# Exploring a minibinder's interface with Pristionchus dihydrofolate reductase

The target was dihydrofolate reductase from Pristionchus.

Target sequence: MSLFRNLKLMTAIDSEGGIGKDCAVPWNLPTDLSWLEMSTLLTTEPNKRNAVIFGRRTYFSIPESNRPYKGRLNIVLSGSLTGEEQSTNDVVFVRNWAEIERTIAKFSHELENVWVLGGSEVYSYALDKDLVEEVRITEIQRDFACDVFFPRLEWRHRFTIAQTKRMNENGVDYSMNILLRR

Starting minibinder: MTEREELLNEAQWIYLTGDDEEHKKKAKRLLKALYKLSGKNATKEIIELMDKAFEEVKQLIKEVRK

Structure prediction before any mutation:
């Protein structure tokens, strides 16, 4: 009984594999942010929305006025729920990956894609369990002295590069990459 | 990837990374239209609007590739 093996994952990493610093994203790349927004929001079928999976720390690092991500089902993984978190039609708080699976199944008739958006523990589980069919990864060619990193596990060999676009924005070189499961 | 997913990706690339301002404007307009249609109930009108938007994306891609 496998969890969905068709999750999508999106991330941006600096030259050292970093994803964050001081509970924030330390770069300013508006084009990359637009790519994230469009990738996770747009659907190809009517009656469908996408879901996004966050760890607790990542979700609550989003400014309050910007969460939950609109137009998407937000699934927030927190092993330490106090019982005061209230699920709505737009955000569901869960304690573990089995509850993520049940939530995806519950909403399956209205979900097109499910995007893993971090943090590090959520990325690690999804990749380690081979649940991801597509990775969208922005690779930034600068060290931003991050204190949180993308998982170090060997995952890249399971994917092939389907598309790459190179960018320079605000003096920073980076690439936006789409990788598909072999 | 499905055909529509490929069309979305191409439209995004034209908008985000393209160098022709008229093509970027058209891609932006089509993506914005699809954005407004995402998650809507599938009335006949919504289905037709989404079908039309994807056909226009196909035409835009053909124009860019000329």
């Amino acid at each position: 009984m496998s969890l969905f093996r068709n999750l999508k994952l999106m991330t941006a990493i600096d030259s050292e594999g970093g994803i964050g610093k001081d509970c924030a994203v330390p770069w300013n790349l508006p084009t990359d942010l637009s790519w994230l927004e469009m990738s996770t929001l747009l659907t190809t079928e009517p009656n469908k929305r996408n879901a996004v999976i966050f760890g607790r720390r990542t979700y609550f690092s989003i400014p309050e006025s910007n969460r939950p991500y609109k137009g998407r089902l937000n699934i927030v993984l927190s092993g330490s729920l106090t019982g005061e978190e209230q699920s709505t039609n737009d955000v569901v708080f869960v304690r573990n990956w089995a509850e993520i699976e049940r939530t995806i199944a519950k909403f399956s008739h209205e979900l097109e894609n499910v995007w893993v958006l971090g943090g590090s523990e959520v990325y690690s589980y999804a990749l380690d369990k081979d649940l991801v069919e597509e990775v969208r990864i922005t690779e930034i060619q600068r060290d931003f002295a991050c204190d949180v990193f993308f998982p170090r596990l060997e995952w890249r060999h399971r994917f092939t590069i389907a598309q790459t676009k190179r960018m320079n924005e605000n003096g920073v070189d980076y690439s936006m990459n789409i990788l598909l499961r072999r | 990837m499905t055909e529509r997913e490929e069309l979305l990706n191409e439209a995004q690339w034209i908008y985000l990374t393209g160098d022709d301002e008229e093509h970027k404007k058209k891609a932006k307009r089509l993506l914005k239209a699809l954005y407004k249609l995402s998650g809507k109930n599938a009335t006949k009108e919504i289905i037709e609007l989404m079908d039309k938007a994807f056909e226009e994306v196909k035409q835009l891609i053909k124009e860019v590739r000329k």

All structures and outcomes described here came from computer predictions, and none was measured in an experiment.

## Trial 1: Glu5Gln, Asn9Phe, Tyr15Trp and Ile47Ala

With Glu5Gln, Asn9Phe, Tyr15Trp and Ile47Ala in the binder, predicted binding was much weaker. Asn9, in the first helix, had hydrogen-bonded to target Arg136. Phenylalanine cannot make that bond, and it rested against target Gln163 and Ile178 instead. Nearby, binder Trp13 lost its hydrogen bond to Gln163.

Gln5 removed a negative charge near target Glu112, Trp15 added contact with target Ser34, and position 47 remained peripheral. Replacing a polar partner with a bulky ring may have been costly, but the four effects could not be separated. The starting design remained the running best.

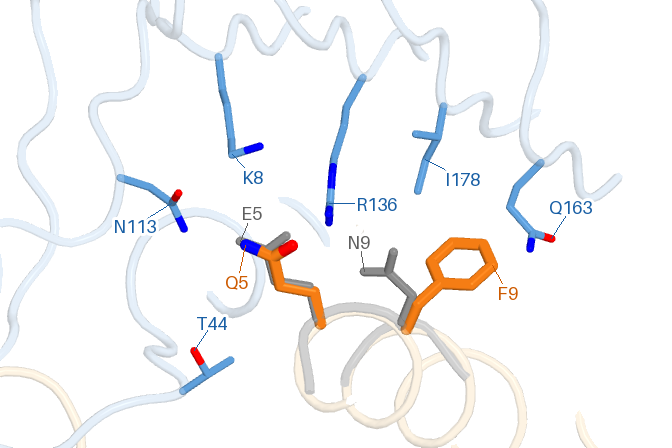
Asn9Phe and Glu5Gln with target Lys8, Asn113, Arg136, Gln163 and Ile178; old side chains are gray, new ones orange and target residues blue. Throughout, dashed lines are the polar contacts of just the one model drawn; the text counts only contacts that most of the models share.

## Trial 2: Ala42Asn

Ala42Asn left predicted binding essentially unchanged. In the binder's loop between the second and third helices, alanine had touched target Pro46 and Asn47. Asparagine kept only the Asn47 contact and found no hydrogen bond for its amide. It was not retained.

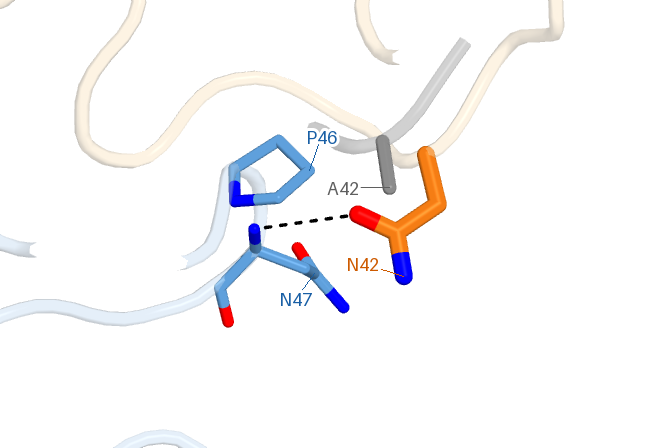
Ala42Asn beside target Pro46 and Asn47.

## Trial 3: Leu8Ile

Predicted binding was about the same with Leu8Ile. This first-helix leucine lay against target Leu42 and Thr44, whereas isoleucine, which branches closer to the backbone, reached only Leu42. The Thr44 contact seemed dispensable, and leucine stayed.

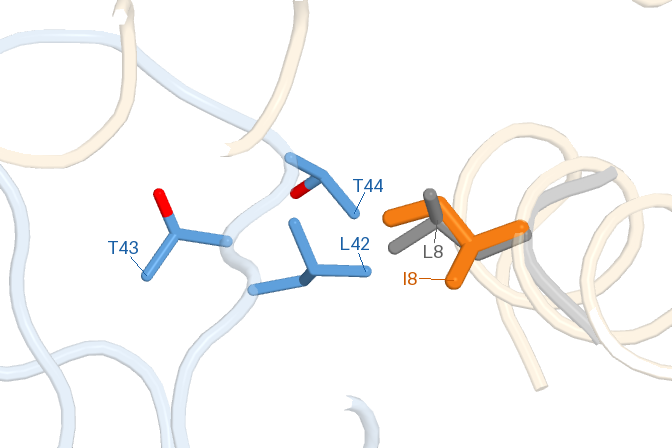
Leu8Ile with target Leu42, Thr43 and Thr44.

## Trial 4: Thr17Phe

Thr17Phe made no appreciable difference to predicted binding. The ring kept threonine's contacts with target Lys165 and Met167 and extended to Met176, while binder Glu5 gained a hydrogen bond to target Asn113. These additions brought no evident benefit, and the running best kept threonine.

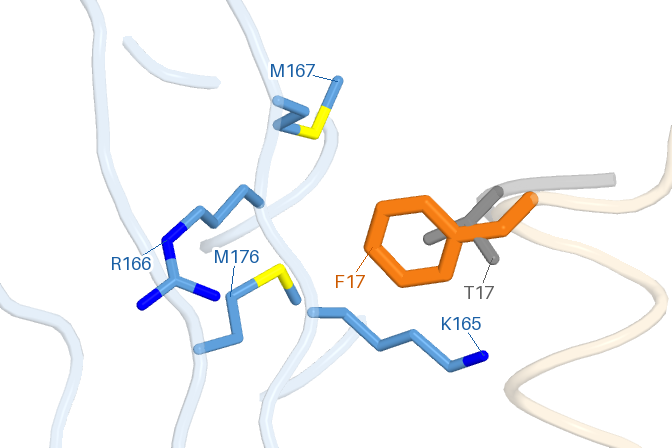
Thr17Phe among target Lys165, Met167 and Met176.

## Trial 5: Ser38Gly

Ser38Gly was predicted to improve binding. Near the end of the binder's second helix, serine had hydrogen-bonded to the backbone of target Thr43. Glycine instead made backbone-to-backbone hydrogen bonds with target Asn47 and Lys48, while binder Gly39 gave up its bond to Lys48. Lacking a side chain, glycine can approach closely and adopt unusual backbone angles, which probably suited this target loop.

Farther away, binder Met1 settled against target Leu180, and binder Glu5 gained a salt bridge with target Lys8 and a hydrogen bond to Asn113. Binder Trp13 lost its bond to target Gln163. This design became the running best.

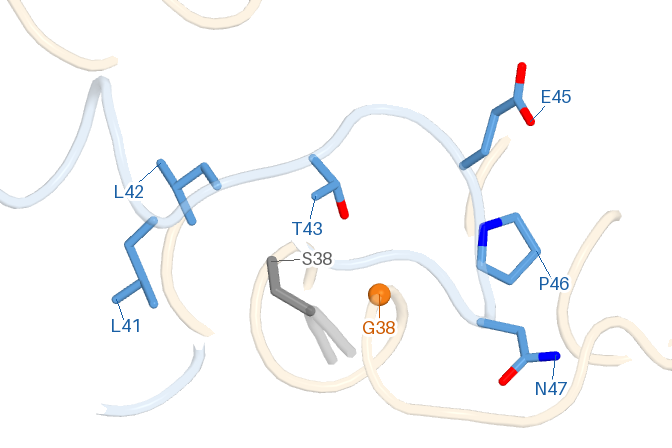
Ser38Gly alongside target Thr43, Pro46 and Asn47.

## Trial 6: Gln12Met, Leu34Ile, Asn41Pro and Ile46Thr

Predicted binding was stronger after Gln12Met, Leu34Ile, Asn41Pro and Ile46Thr. In the first helix, Met12 preserved glutamine's contacts with target Met38 and Leu42 and added Ser39. A flexible, nonpolar side chain plausibly suited those greasy neighbors better than an amide.

Binder Ile34 only grazed target Thr43, Pro41 stayed at the margin, and Thr46 touched target Pro46 as isoleucine had. Binder Arg4 also gained a salt bridge with target Glu45. No substitution could be credited individually, and all four entered the running best.

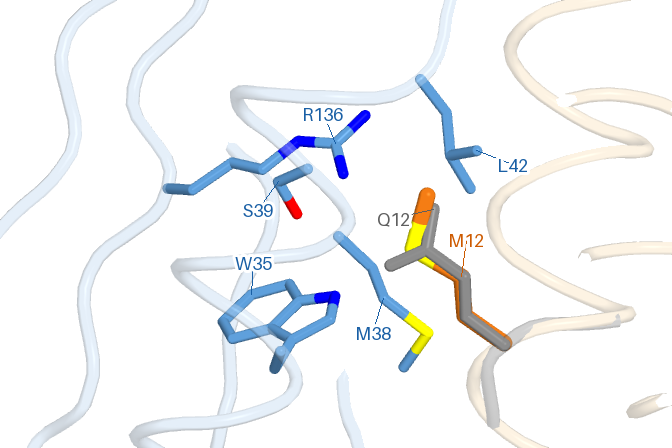
Gln12Met with target Met38, Ser39 and Leu42.

## Trial 7: Ala42Ser

With Ala42Ser, predicted binding held roughly steady. Both side chains merely brushed target Pro46 and Asn47. Binder Arg4 lost its salt bridge to target Glu45, suggesting that this pairing was not essential. Serine was not carried forward.

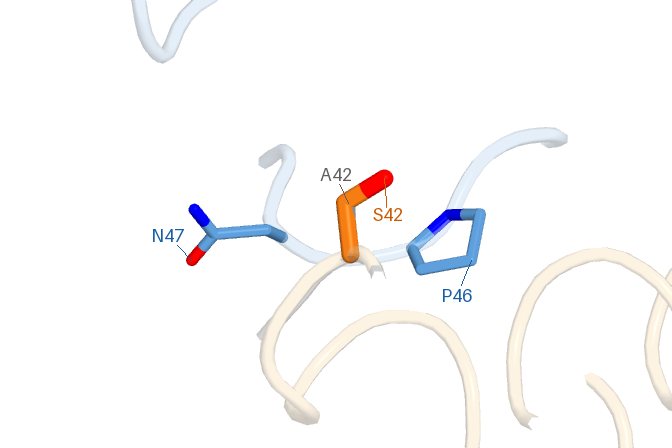
Ala42Ser near target Pro46 and Asn47.

## Trial 8: Leu8Ser

Leu8Ser also left predicted binding about level. The small polar side chain lost leucine's contact with target Leu42 and scarcely reached Thr44. Together with the isoleucine result, this suggested that hydrophobic packing at binder position 8 contributed little. The running best was unaltered.

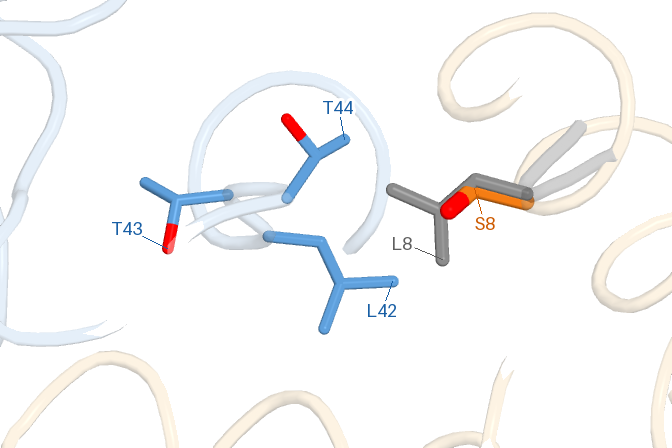
Leu8Ser facing target Leu42, Thr43 and Thr44.

## Trial 9: Met1Glu, Arg4Lys, Leu8Arg and Pro41Asn

Together, Met1Glu, Arg4Lys, Leu8Arg and Pro41Asn were predicted to impair binding. Binder Glu1 abandoned methionine's contacts with target Ile178 and Leu180. Lys4 still touched target Thr44 but lost arginine's hydrogen bond to that backbone and its salt bridge to Glu45. Position 41 stayed marginal.

Binder Arg8 gained hydrogen bonds to the backbone of target Leu42 and Thr43 and a salt bridge with Glu112, but sat near the positive charge of target Arg136. Repulsion and lost packing may have outweighed those gains. The set was discarded.

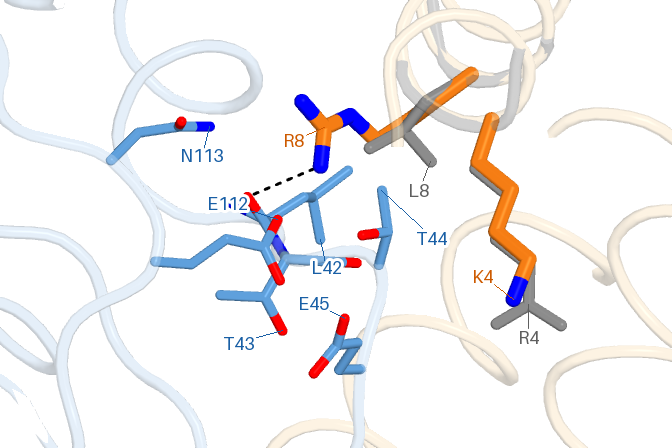
Leu8Arg and Arg4Lys with target Leu42, Thr43, Thr44, Glu45 and Glu112.

## Trial 10: Thr46Ala

Predicted binding was effectively unchanged by Thr46Ala. In the binder's third helix, alanine touched target Pro46 just as threonine had, so a methyl group appeared sufficient. Threonine remained in the running best.

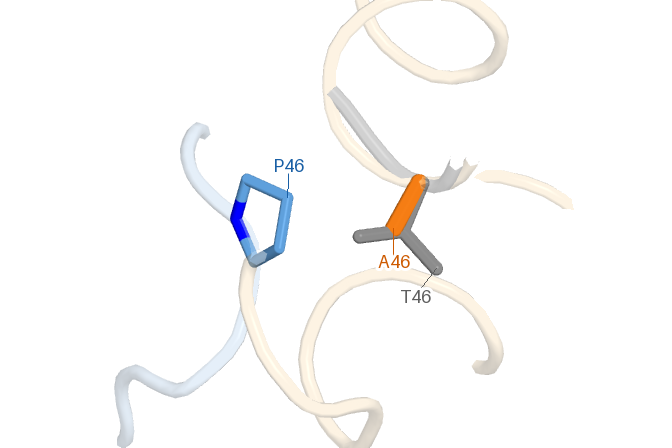
Thr46Ala against target Pro46.

## Trial 11: Leu8Ile, Thr17Ser, Leu31Lys and Ile47Glu

Combining Leu8Ile, Thr17Ser, Leu31Lys and Ile47Glu sharply reduced predicted binding. Binder Ile8, harmless alone earlier, still touched target Leu42. Ser17 kept target Met167 but lost Lys165, and Glu47 remained peripheral. Lys31 pressed against target Met38 and Leu42, which leucine had only skimmed, placing a charged residue on a nonpolar patch.

Binder Gly39 gained backbone bonds, but Asn9 lost its hydrogen bonds to target Trp35 and Arg136. Those losses and the new charges were plausible causes, though none was isolated. Nothing was kept.

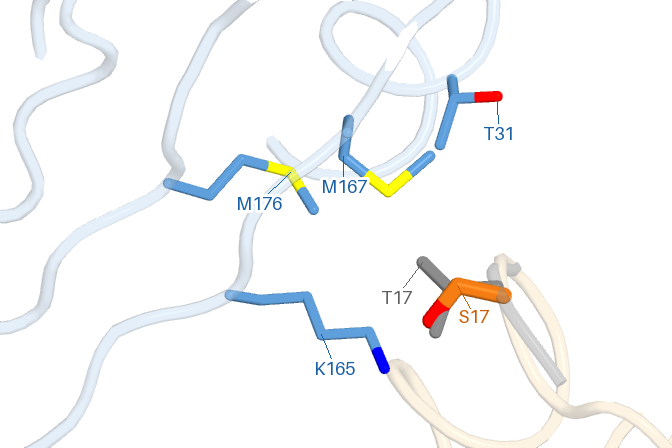
Thr17Ser with target Lys165, Met167 and Met176.

## Trial 12: Glu10Ser

Glu10Ser had little effect on predicted binding. This first-helix glutamate had hardly touched target Gln163, and serine made no lasting contact, consistent with a position outside the main interface. Glutamate stayed.

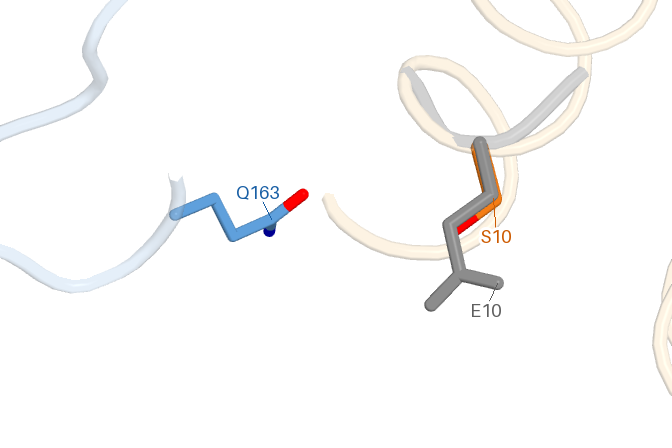
Glu10Ser near target Gln163.

## Trial 13: Met1Val

Met1Val gave much the same predicted binding. At the binder's N-terminus, the shorter valine held on to target Leu180 but not Ile178, and binder Asn9 lost its hydrogen bond to target Gln163. Neither contact seemed critical, and methionine was retained.

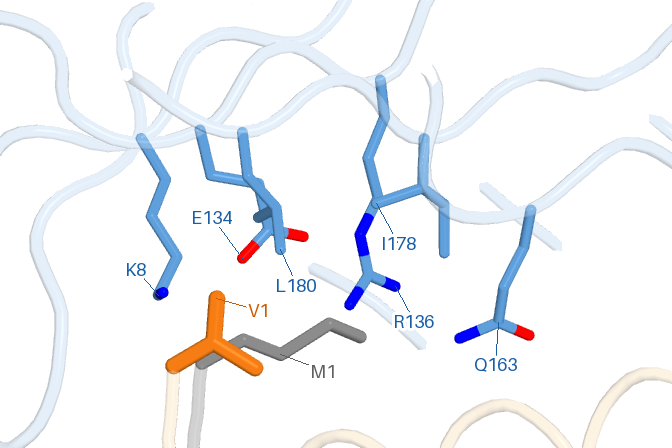
Met1Val beside target Ile178 and Leu180.

## Trial 14: Arg4Ile, Tyr15Trp, Leu16Phe and Phe54Tyr

Predicted binding was weaker with Arg4Ile, Tyr15Trp, Leu16Phe and Phe54Tyr. Binder Ile4 kept contact with target Thr44 but lost arginine's polar bonds. Trp15 again reached target Ser34, while Phe16 exchanged target Met38 for Thr31 and Met176. In the third helix, Tyr54 traded packing against target Thr44 for a hydrogen bond to its backbone.

Binder Glu5 also lost its bonds to target Lys8 and Asn113. The larger rings may have shifted the first helix, but the cause remained uncertain. The running best stood.

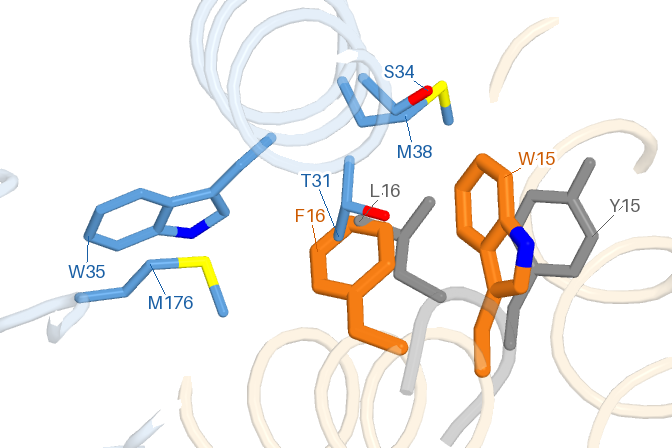
Leu16Phe and Tyr15Trp with target Thr31, Ser34, Trp35, Met38 and Met176.

## Trial 15: Trp13Phe, Tyr35Phe, Ala42Pro and Thr46Gly

Trp13Phe, Tyr35Phe, Ala42Pro and Thr46Gly together reduced predicted binding. Binder Phe13 kept most of tryptophan's neighbors, swapping target Thr164 for Ile178, while binder Asn9 lost its hydrogen bond to target Trp35. Phe35 still lay against target Leu41 and Leu42, Pro42 met target Asn47, and Gly46 lost touch with target Pro46.

The smaller ring may have filled its site less well, or glycine may have loosened the third helix. The contacts did not settle the matter, and none of the four was kept.

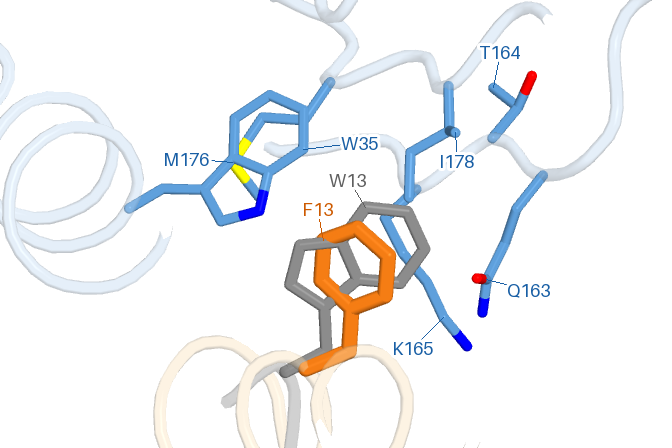
Trp13Phe among target Trp35, Gln163, Thr164, Lys165, Met176 and Ile178.

## Trial 16: Met1Ile, Glu5Tyr, Pro41Ala and Phe54Tyr

Met1Ile, Glu5Tyr, Pro41Ala and Phe54Tyr were predicted to impair binding as a group. Binder Ile1 lost methionine's contacts with target Ile178 and Leu180. Tyr5 removed a negative charge near target Glu112 and Glu134 and hydrogen-bonded to Glu134 and Arg136, but sacrificed the Lys8 salt bridge and the Asn113 bond.

Binder Ala41 stayed peripheral, and Tyr54 added a hydrogen bond to the backbone of target Thr43. The new bonds apparently did not offset the losses, so the set was dropped.

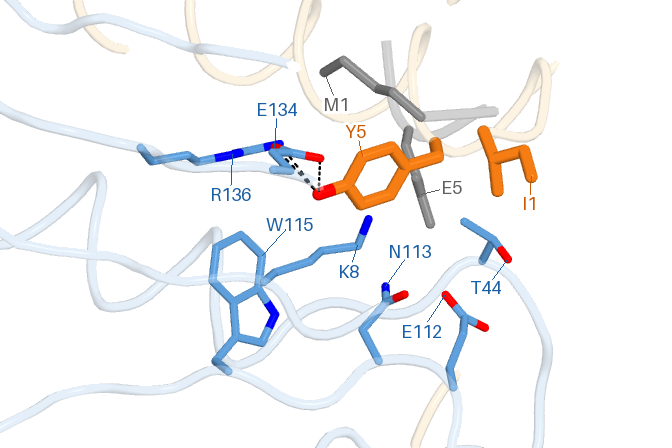
Glu5Tyr and Met1Ile with target Lys8, Glu112, Asn113, Glu134 and Arg136.

## What the predictions favor

The best design came from trial 6, carrying Ser38Gly, Gln12Met, Leu34Ile, Asn41Pro and Ile46Thr. Its predicted binding was much stronger than the starting design's, and its interface was modelled with confidence.

Final minibinder: MTEREELLNEAMWIYLTGDDEEHKKKAKRLLKAIYKLGGKPATKETIELMDKAFEEVKQLIKEVRK

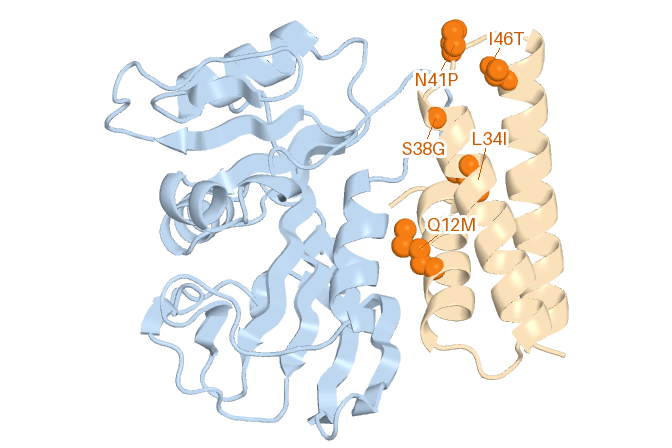
The final complex, with the target pale blue, the binder pale orange and side chains that differ from the start shown as orange spheres.

The predictions favored a first helix with nonpolar and aromatic side chains at Met12, Trp13, Tyr15 and Leu16, covering target Trp35, Met38, Leu42 and Met176. Beside them, the binder's small polar Asn9 bonded to target Trp35 and Arg136, Glu5 paired with target Lys8, and Arg4 reached the backbone of target Thr44. These roles were inferred from contacts and grouped substitutions.

The clearest single preference was glycine at binder position 38, whose backbone joined that of Lys40 in bonding to the target's Asn47–Lys48 loop. Binder Tyr35 covered target Leu41 and Leu42, while Met50 and Phe54 provided nonpolar packing along target Thr44 to Pro46. Binder positions 1, 8, 10, 17, 42 and 46 tolerated the single substitutions tried.

The predictions argued against combinations that disrupted Asn9's hydrogen bonds, stripped the nonpolar contact from position 1, enlarged the rings at 15 or 54, shrank Trp13, or put lysine at 31 against the target's hydrophobic patch. Each appeared only alongside other substitutions, so these are cautions rather than isolated effects.